# Side-chain swaps in a nanobody against RecX

The site considered here on the regulatory protein RecX from Anaerococcus posed a problem of mixed chemistry. Aromatic and aliphatic side chains lay among asparagines, serines and exposed backbone, spread over helices, strands and loops. A binder had to cover greasy surface while compensating any polar groups that it cut off from water.

RecX sequence: MIIENIEYSDKYNLIRLTISKERFYVDYDLYYENGFELEKEIDFPIYKKILANDEFNRAKNFALNKISFSQKSTYEIRQKLKDQKFSADVIEKIISYLDSYGFLDDEAYVKAYIRDKDEISSWSRGKIKYMLRQKHIDENLIEDNLCLISDEREAEKAGFFADKKVKNDYSYENRAKVFRHLAGKGFDIDIINQVLNERFS

Starting nanobody sequence: EVQLVESGGGLVQPGRSLTLSCAASGFTVSGQLVGWYRQAPGKQRELVAAIRRNGISYADSVKGRFTISRDNAKNSIYLQMNSLRPEDTALYYCAALLLGEYATLYWGQGTQVTVSS

The predicted pose of the binder on its target:
Amino acid sequence: MIIENIEYSDKYNLIRLTISKERFYVDYDLYYENGFELEKEIDFPIYKKILANDEFNRAKNFALNKISFSQKSTYEIRQKLKDQKFSADVIEKIISYLDSYGFLDDEAYVKAYIRDKDEISSWSRGKIKYMLRQKHIDENLIEDNLCLISDEREAEKAGFFADKKVKNDYSYENRAKVFRHLAGKGFDIDIINQVLNERFS
Amino acid sequence: EVQLVESGGGLVQPGRSLTLSCAASGFTVSGQLVGWYRQAPGKQRELVAAIRRNGISYADSVKGRFTISRDNAKNSIYLQMNSLRPEDTALYYCAALLLGEYATLYWGQGTQVTVSS
Repeated sequence: MIIENIEYSDKYNLIRLTISKERFYVDYDLYYENGFELEKEIDFPIYKKILANDEFNRAKNFALNKISFSQKSTYEIRQKLKDQKFSADVIEKIISYLDSYGFLDDEAYVKAYIRDKDEISSWSRGKIKYMLRQKHIDENLIEDNLCLISDEREAEKAGFFADKKVKNDYSYENRAKVFRHLAGKGFDIDIINQVLNERFS
Repeated sequence: EVQLVESGGGLVQPGRSLTLSCAASGFTVSGQLVGWYRQAPGKQRELVAAIRRNGISYADSVKGRFTISRDNAKNSIYLQMNSLRPEDTALYYCAALLLGEYATLYWGQGTQVTVSS
């Protein structure tokens, strides 16, 4: 295999090699260490290094583009890289790279998620917990941050939904109906009973 | 040539305010991921604040005290630091991620912020 073209990008700190009409992106270290030049014949061991370095650079670019739009969890980035068919070895190298620069912070992600769903969407702790588990977030991280939502705040959210459902009917039958409504929204039984006892006394 | 130059660091007393500036050249800060990082002695570099395409994020330790902003006309990024604490003592770096054919992360040289009596 022969190097057909070499293009430099000081702006992106990468070298673009053309081999067999295909383009490969390599860093300066690989370029300098191997003395790549036009018409140089590339043996298979060196070609494998070019392929690996190109894959890493493409994966890095993809991951950084995703993170530029919004904060992502480690699981989300790993899944997006898997969906693009990057190798497992490269994926874990990218995760390490992102972590080392502070682009991955699963606790900050969880805190922002919980705050948004509590304050904006009025989700119960139970619903938030379920949805975070579906995102494969570490269980201890979920529990450590969900406990920061007070029982008073949970009762406030549950009371809001109870008041909408009660519609001025304080019968025992309606109490059971409202109970099931709040349970369906994921509120803890203790919170539901508190809210209903205050209203159906 | 892509270049980020920080300024505005210094020695300040606890509870005071300081504004850091980052002048960018060789690219336009508009539409790019830009941010401030800091590194205290013996610690890992950590994100302080970032402007992403869909929002601004802050480290928990600085929320409500620090404000990141961008001035497209001056091609500059700012960090307003209020209610400074000794724990904010660090070397502060401006960073920018250029999203071309390949994404490249650029750093400034850093500006020192020291908060002490």

Every structure and every effect on binding described here came from computation, not experiment. Residues are numbered sequentially along each chain, without an antibody numbering scheme. Each mutant was compared with the template, meaning the best design up to that point, and all swaps were in the nanobody.

## Mutant 1: Y106E

The prediction was that Y106E, in CDR3, strengthened binding. The tyrosine had hydrogen-bonded to the backbone of RecX K11, whereas glutamate only grazed that residue. Binder T104 also lost a hydrogen bond, but binder L33, Y37 and L47 gained packing against RecX F103, Y101 and G102, respectively. The benefit may have come from this resettling, or from placing a negative charge near a lysine. The mutant became the template.

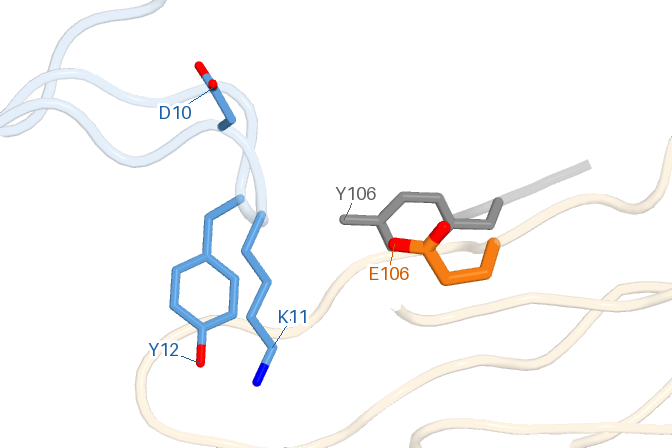
Y106E beside RecX D10, K11 and Y12, with the old side chain gray, the new one orange and target residues blue. Here and below, any dashes link polar atoms that lie close in one sampled model; a bond that most other predictions lack is treated as absent in the text.

## Mutant 2: R53H

Predicted binding by the R53H mutant trailed far behind that of the template. This CDR2 arginine had rested against RecX F69 and shared a main-chain hydrogen bond with it. With histidine, no reliable complex emerged, perhaps because a short, rigid ring fitted poorly beside that loop. Arginine stayed.

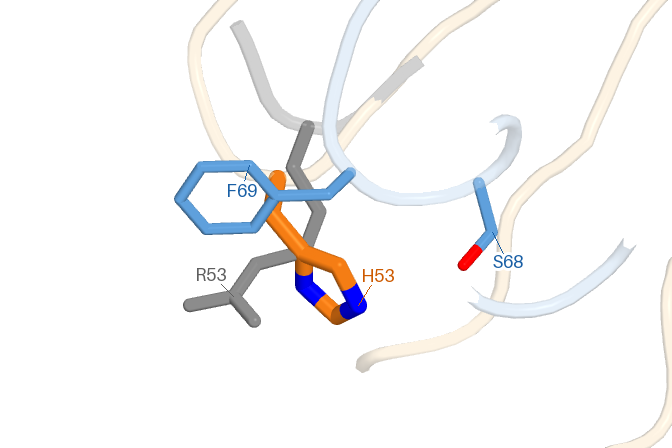
R53H beside RecX S68 and F69.

## Mutant 3: Y102P

Carrying Y102P in CDR3, the nanobody was expected to bind far more weakly. The tyrosine had nestled among RecX Y12, L14, Y25, N57 and N61, and the proline mutant could not be placed with confidence. Proline both removes the aromatic ring and constrains the backbone, and either could have mattered. The swap was dropped.

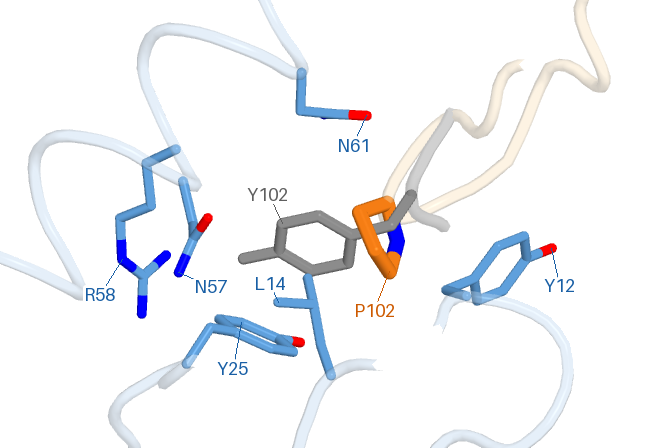
Y102P among RecX Y12, L14, Y25, N57 and N61.

## Mutant 4: L33A

Once L33A was made in CDR1, the modelled interaction was undermined. Leucine had reached RecX I67, S68 and F103, while alanine reached only S68. Binder framework residues Y37 and L47 also lost their hold on RecX Y101 and G102, with Y37 touching RecX F103 instead. A methyl group was probably too small for this largely hydrophobic patch, and leucine was kept.

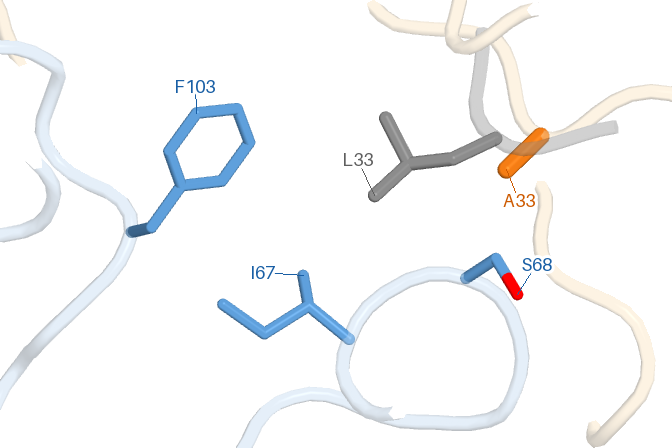
L33A near RecX I67, S68 and F103.

## Mutant 5: R52N, Y102P and E106Y

The combination of R52N in CDR2 with Y102P and E106Y in CDR3 was classified as sharply reducing predicted affinity. Binder R52 had hydrogen-bonded to the backbone of RecX I67 and lain along F69, S70 and Q71. Binder Y102 had filled its pocket, and E106 had brushed RecX K11. No trustworthy arrangement remained. Because Y102P alone had done the same, the other swaps could not be judged. None was retained.

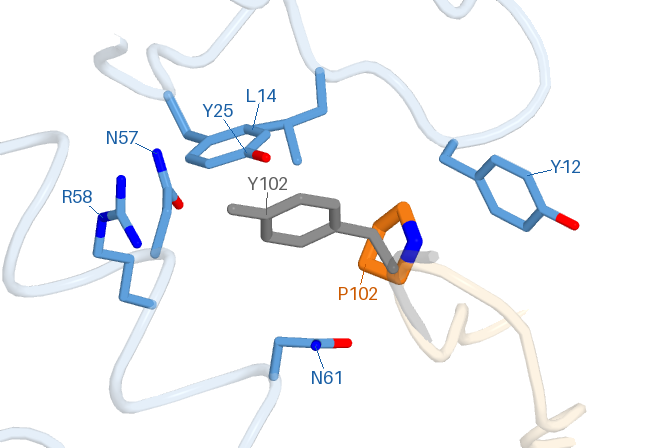
Y102P, one swap in this mutant, with RecX Y12, L14, Y25 and N61.

## Mutant 6: Y102F

Y102F made computed binding stronger. Phenylalanine touched the same RecX residues as tyrosine had: Y12, L14, Y25, N57 and N61. Elsewhere, binder N54 lost contact with RecX S70, so the contacts did not explain the gain. Possibly the hydroxyl had been costly to bury without a hydrogen-bond partner. This mutant, with E106 and F102, became the template.

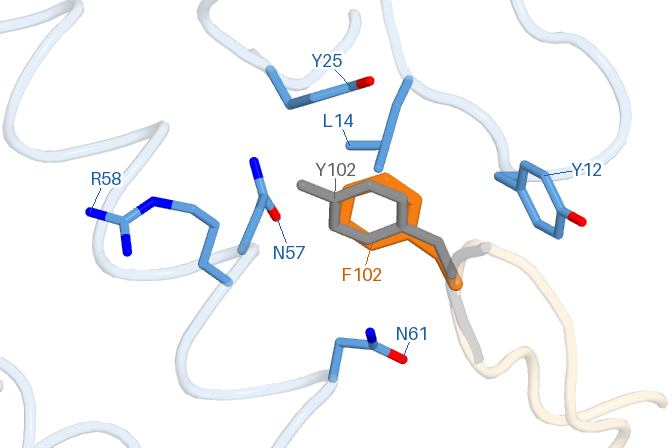
Y102F among RecX Y12, L14, Y25, N57 and N61.

## Mutant 7: R53K

The prediction was that R53K left binding about the same. Like arginine, lysine leaned on RecX F69 and made main-chain hydrogen bonds to S68 and F69. This suggested that a long, flexible, positive side chain sufficed, with no special need for the guanidinium group. The template kept arginine.

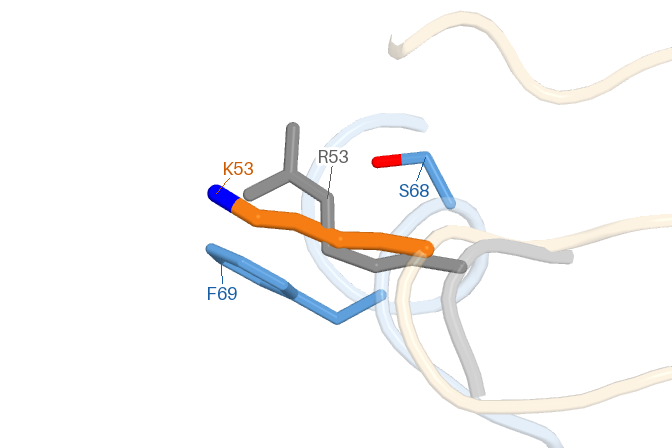
R53K beside RecX S68 and F69.

## Mutant 8: E101D, F102W and T104P

With E101D, F102W and T104P together in CDR3, predicted binding fell far short of the template's. Binder E101 had hydrogen-bonded to RecX Y25 and, through its backbone, to Y12 and N61. Binder F102 had occupied the pocket, and T104 had touched RecX Y12. The mutant had no dependable bound structure and was set aside. A shorter acid or a proline-stiffened loop might have disturbed this network, but the swaps were not separated here.

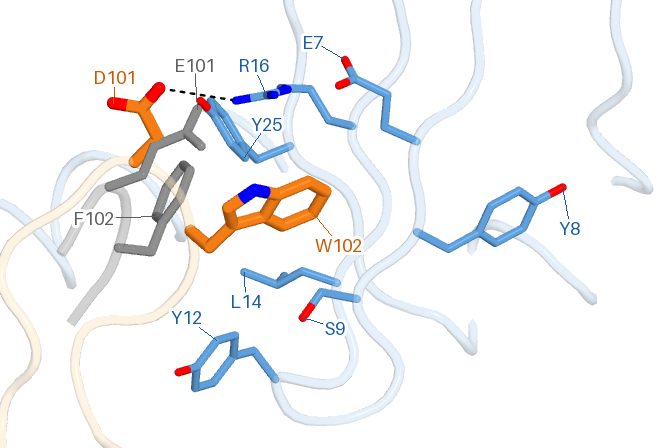
F102W and E101D near RecX Y12, L14, R16 and Y25.

## Mutant 9: N54R, E101Q and T104V

Carrying N54R in CDR2 and E101Q and T104V in CDR3, the nanobody was predicted to bind more tightly. Each new residue kept its predecessor's contacts. R54 held RecX F69 through packing and a main-chain hydrogen bond, Q101 bonded to RecX Y12, Y25 and N61, and V104 lay against RecX Y12. Less charge and polarity beside those tyrosines may have helped, though no single swap could be credited. All three entered the template.

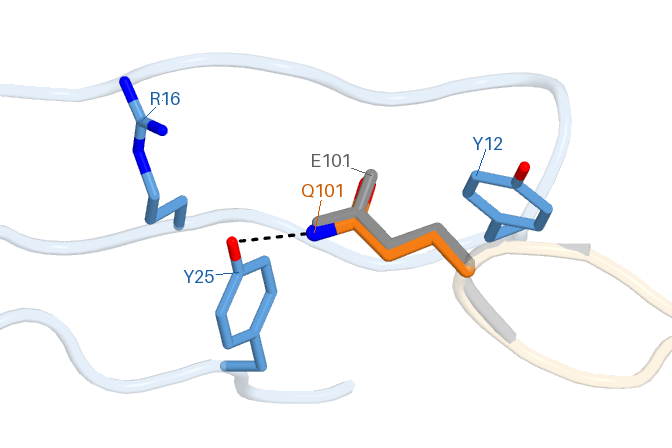
E101Q near RecX Y12, R16 and Y25.

## Mutant 10: F102W

Once F102W was made alone, the computed interaction stayed about as strong as the template's. Tryptophan kept the phenylalanine's pocket contacts and added RecX R58, while binder Q101 lost its hydrogen bond to RecX Y25. These effects may have cancelled. The pocket's tolerance also hinted that tryptophan alone had not caused the result in mutant 8. Phenylalanine stayed.

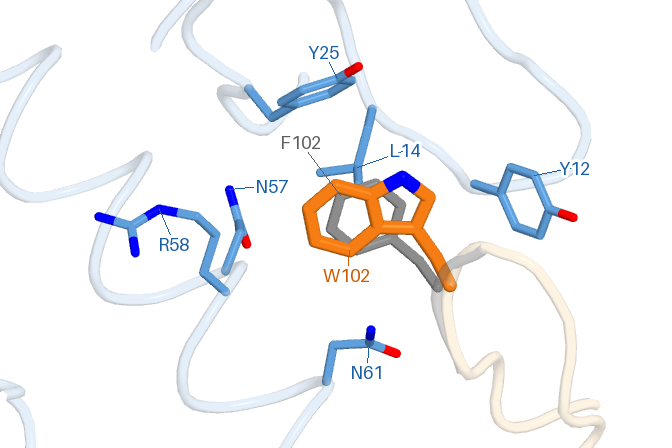
F102W among RecX Y12, L14, Y25, N57, R58 and N61.

## Mutant 11: F102L

F102L was classified as greatly reducing predicted affinity. Of the pocket residues that phenylalanine had touched, leucine retained only RecX Y25. The nanobody shifted, separating its Q101 from RecX Y12 and costing its Y37 the packing against RecX Y101. Hydrophobicity alone was apparently no substitute for a flat ring, and the swap was rejected.

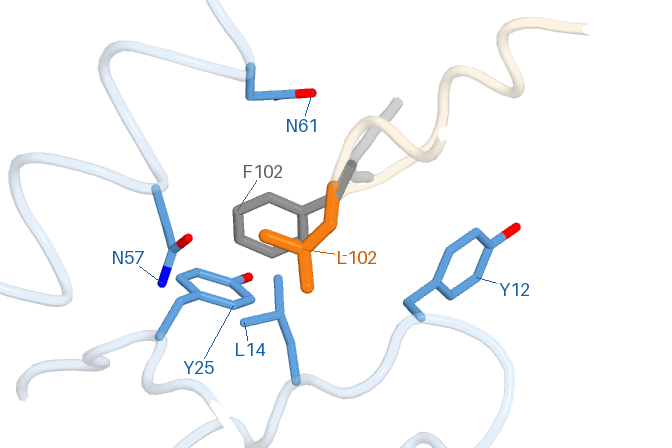
F102L among RecX Y12, L14, Y25, N57 and N61.

## Mutant 12: E106Y

E106Y made no appreciable difference to modelled binding. Glutamate by then had no consistent contact with RecX, and the restored tyrosine merely skimmed RecX K11 without its original hydrogen bond. The advantage seen in mutant 1 therefore seemed to depend on the surrounding sequence. Glutamate remained.

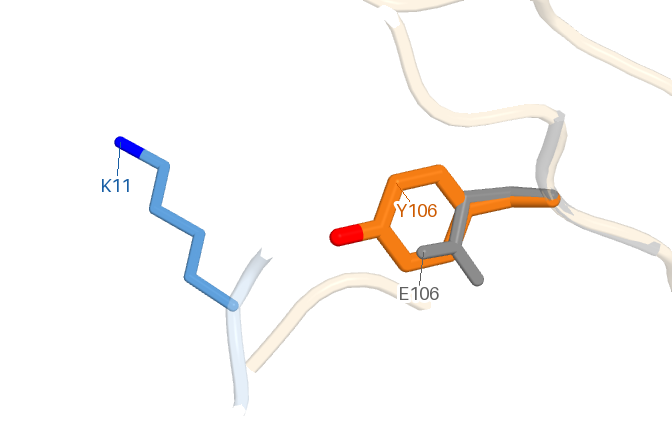
E106Y beside RecX K11.

## Mutant 13: R53W

The expectation from modelling was that R53W weakened binding. Tryptophan touched RecX S70, giving up the arginine's packing against F69 and its main-chain bonds to S68 and F69. Neighbouring binder R52 left RecX I67, S70 and Q71 and bonded to the backbone of RecX G102. As with histidine, a ring here seemed to upset the alignment of CDR2. The template was unchanged.

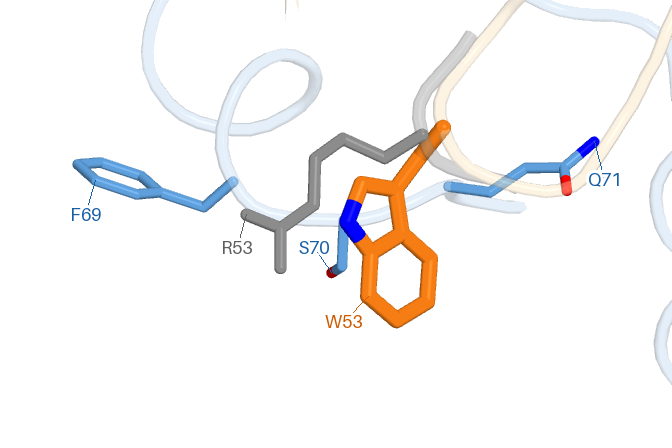
R53W near RecX F69, S70 and Q71, with the old binder laid onto the new pose.

## Mutant 14: F102V

Computed binding by the F102V mutant trailed that of the template. Valine still touched RecX Y12, L14 and Y25 but lost N57 and N61, presumably because it was too short to span the pocket. Size alone could not explain why it fared less badly than leucine. Phenylalanine was again retained.

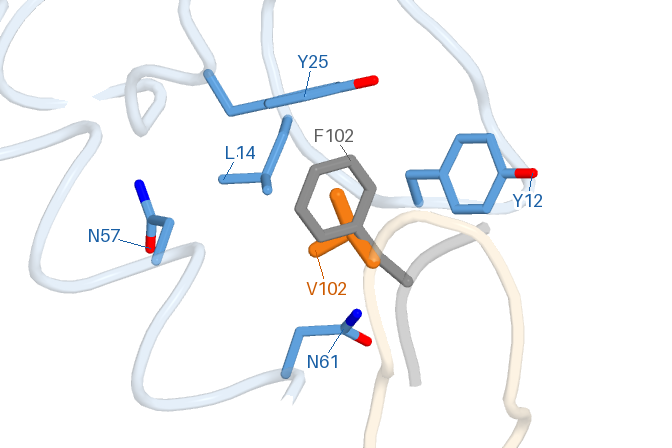
F102V among RecX Y12, L14, Y25, N57 and N61.

## Mutant 15: A103P

Carrying A103P in CDR3, the nanobody was predicted to be a weaker binder. Alanine had touched RecX L64 and made a backbone hydrogen bond to RecX N61. Proline touched both but lost the bond, plausibly because it has no amide hydrogen. Binder L99 also parted from RecX N65, and binder Q101 lost its backbone bond to RecX Y12. Alanine stayed.

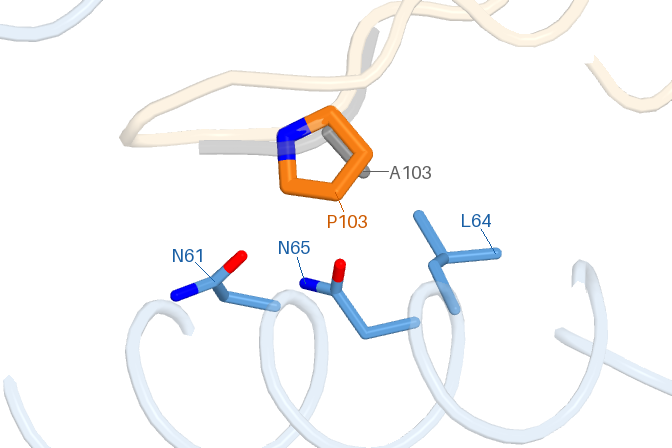
A103P near RecX N61, L64 and N65.

## What RecX wanted from a binder

Mutant 9 was the best design overall, differing from the start by N54R, E101Q, Y102F, T104V and Y106E. Its predicted binding was far better than that of the starting nanobody, and its interface was modelled with moderate confidence.

Final sequence: EVQLVESGGGLVQPGRSLTLSCAASGFTVSGQLVGWYRQAPGKQRELVAAIRRRGISYADSVKGRFTISRDNAKNSIYLQMNSLRPEDTALYYCAALLLGQFAVLEWGQGTQVTVSS

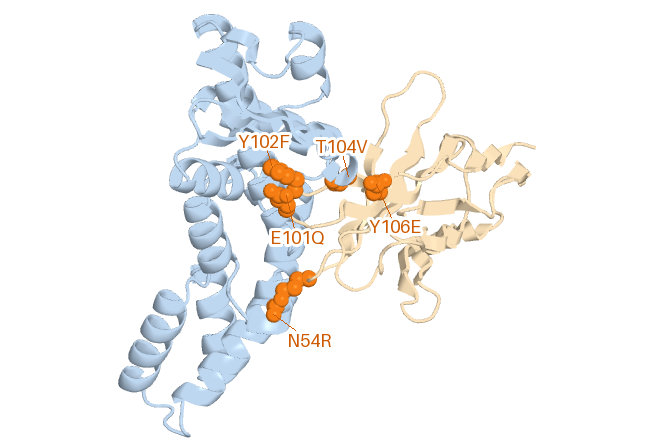
The final complex, with RecX pale blue, the nanobody pale orange and side chains that differ from the start as orange spheres.

In CDR3, the predictions favored an aromatic ring at binder position 102, spanning RecX Y12, L14, Y25, N57 and N61. Phenylalanine outranked tyrosine, and tryptophan matched phenylalanine. Beside it, they favored alanine at 103, with its backbone free to hydrogen-bond. Binder Q101, V104 and R54 were supported only as a set, and position 106 ultimately accepted glutamate or tyrosine.

Along RecX I67 to Q71, the predictions favored leucine's hydrophobic reach at binder position 33 and a flexible arginine or lysine at 53, which preserved main-chain pairing. Binder R52 also held this stretch, and binder Y37, L47, L105 and W107 covered RecX Y101 to F103, but none was varied alone. The swaps to avoid, by these predictions, were proline at binder 102 or 103, leucine or valine at 102, histidine or tryptophan at 53, and alanine at 33.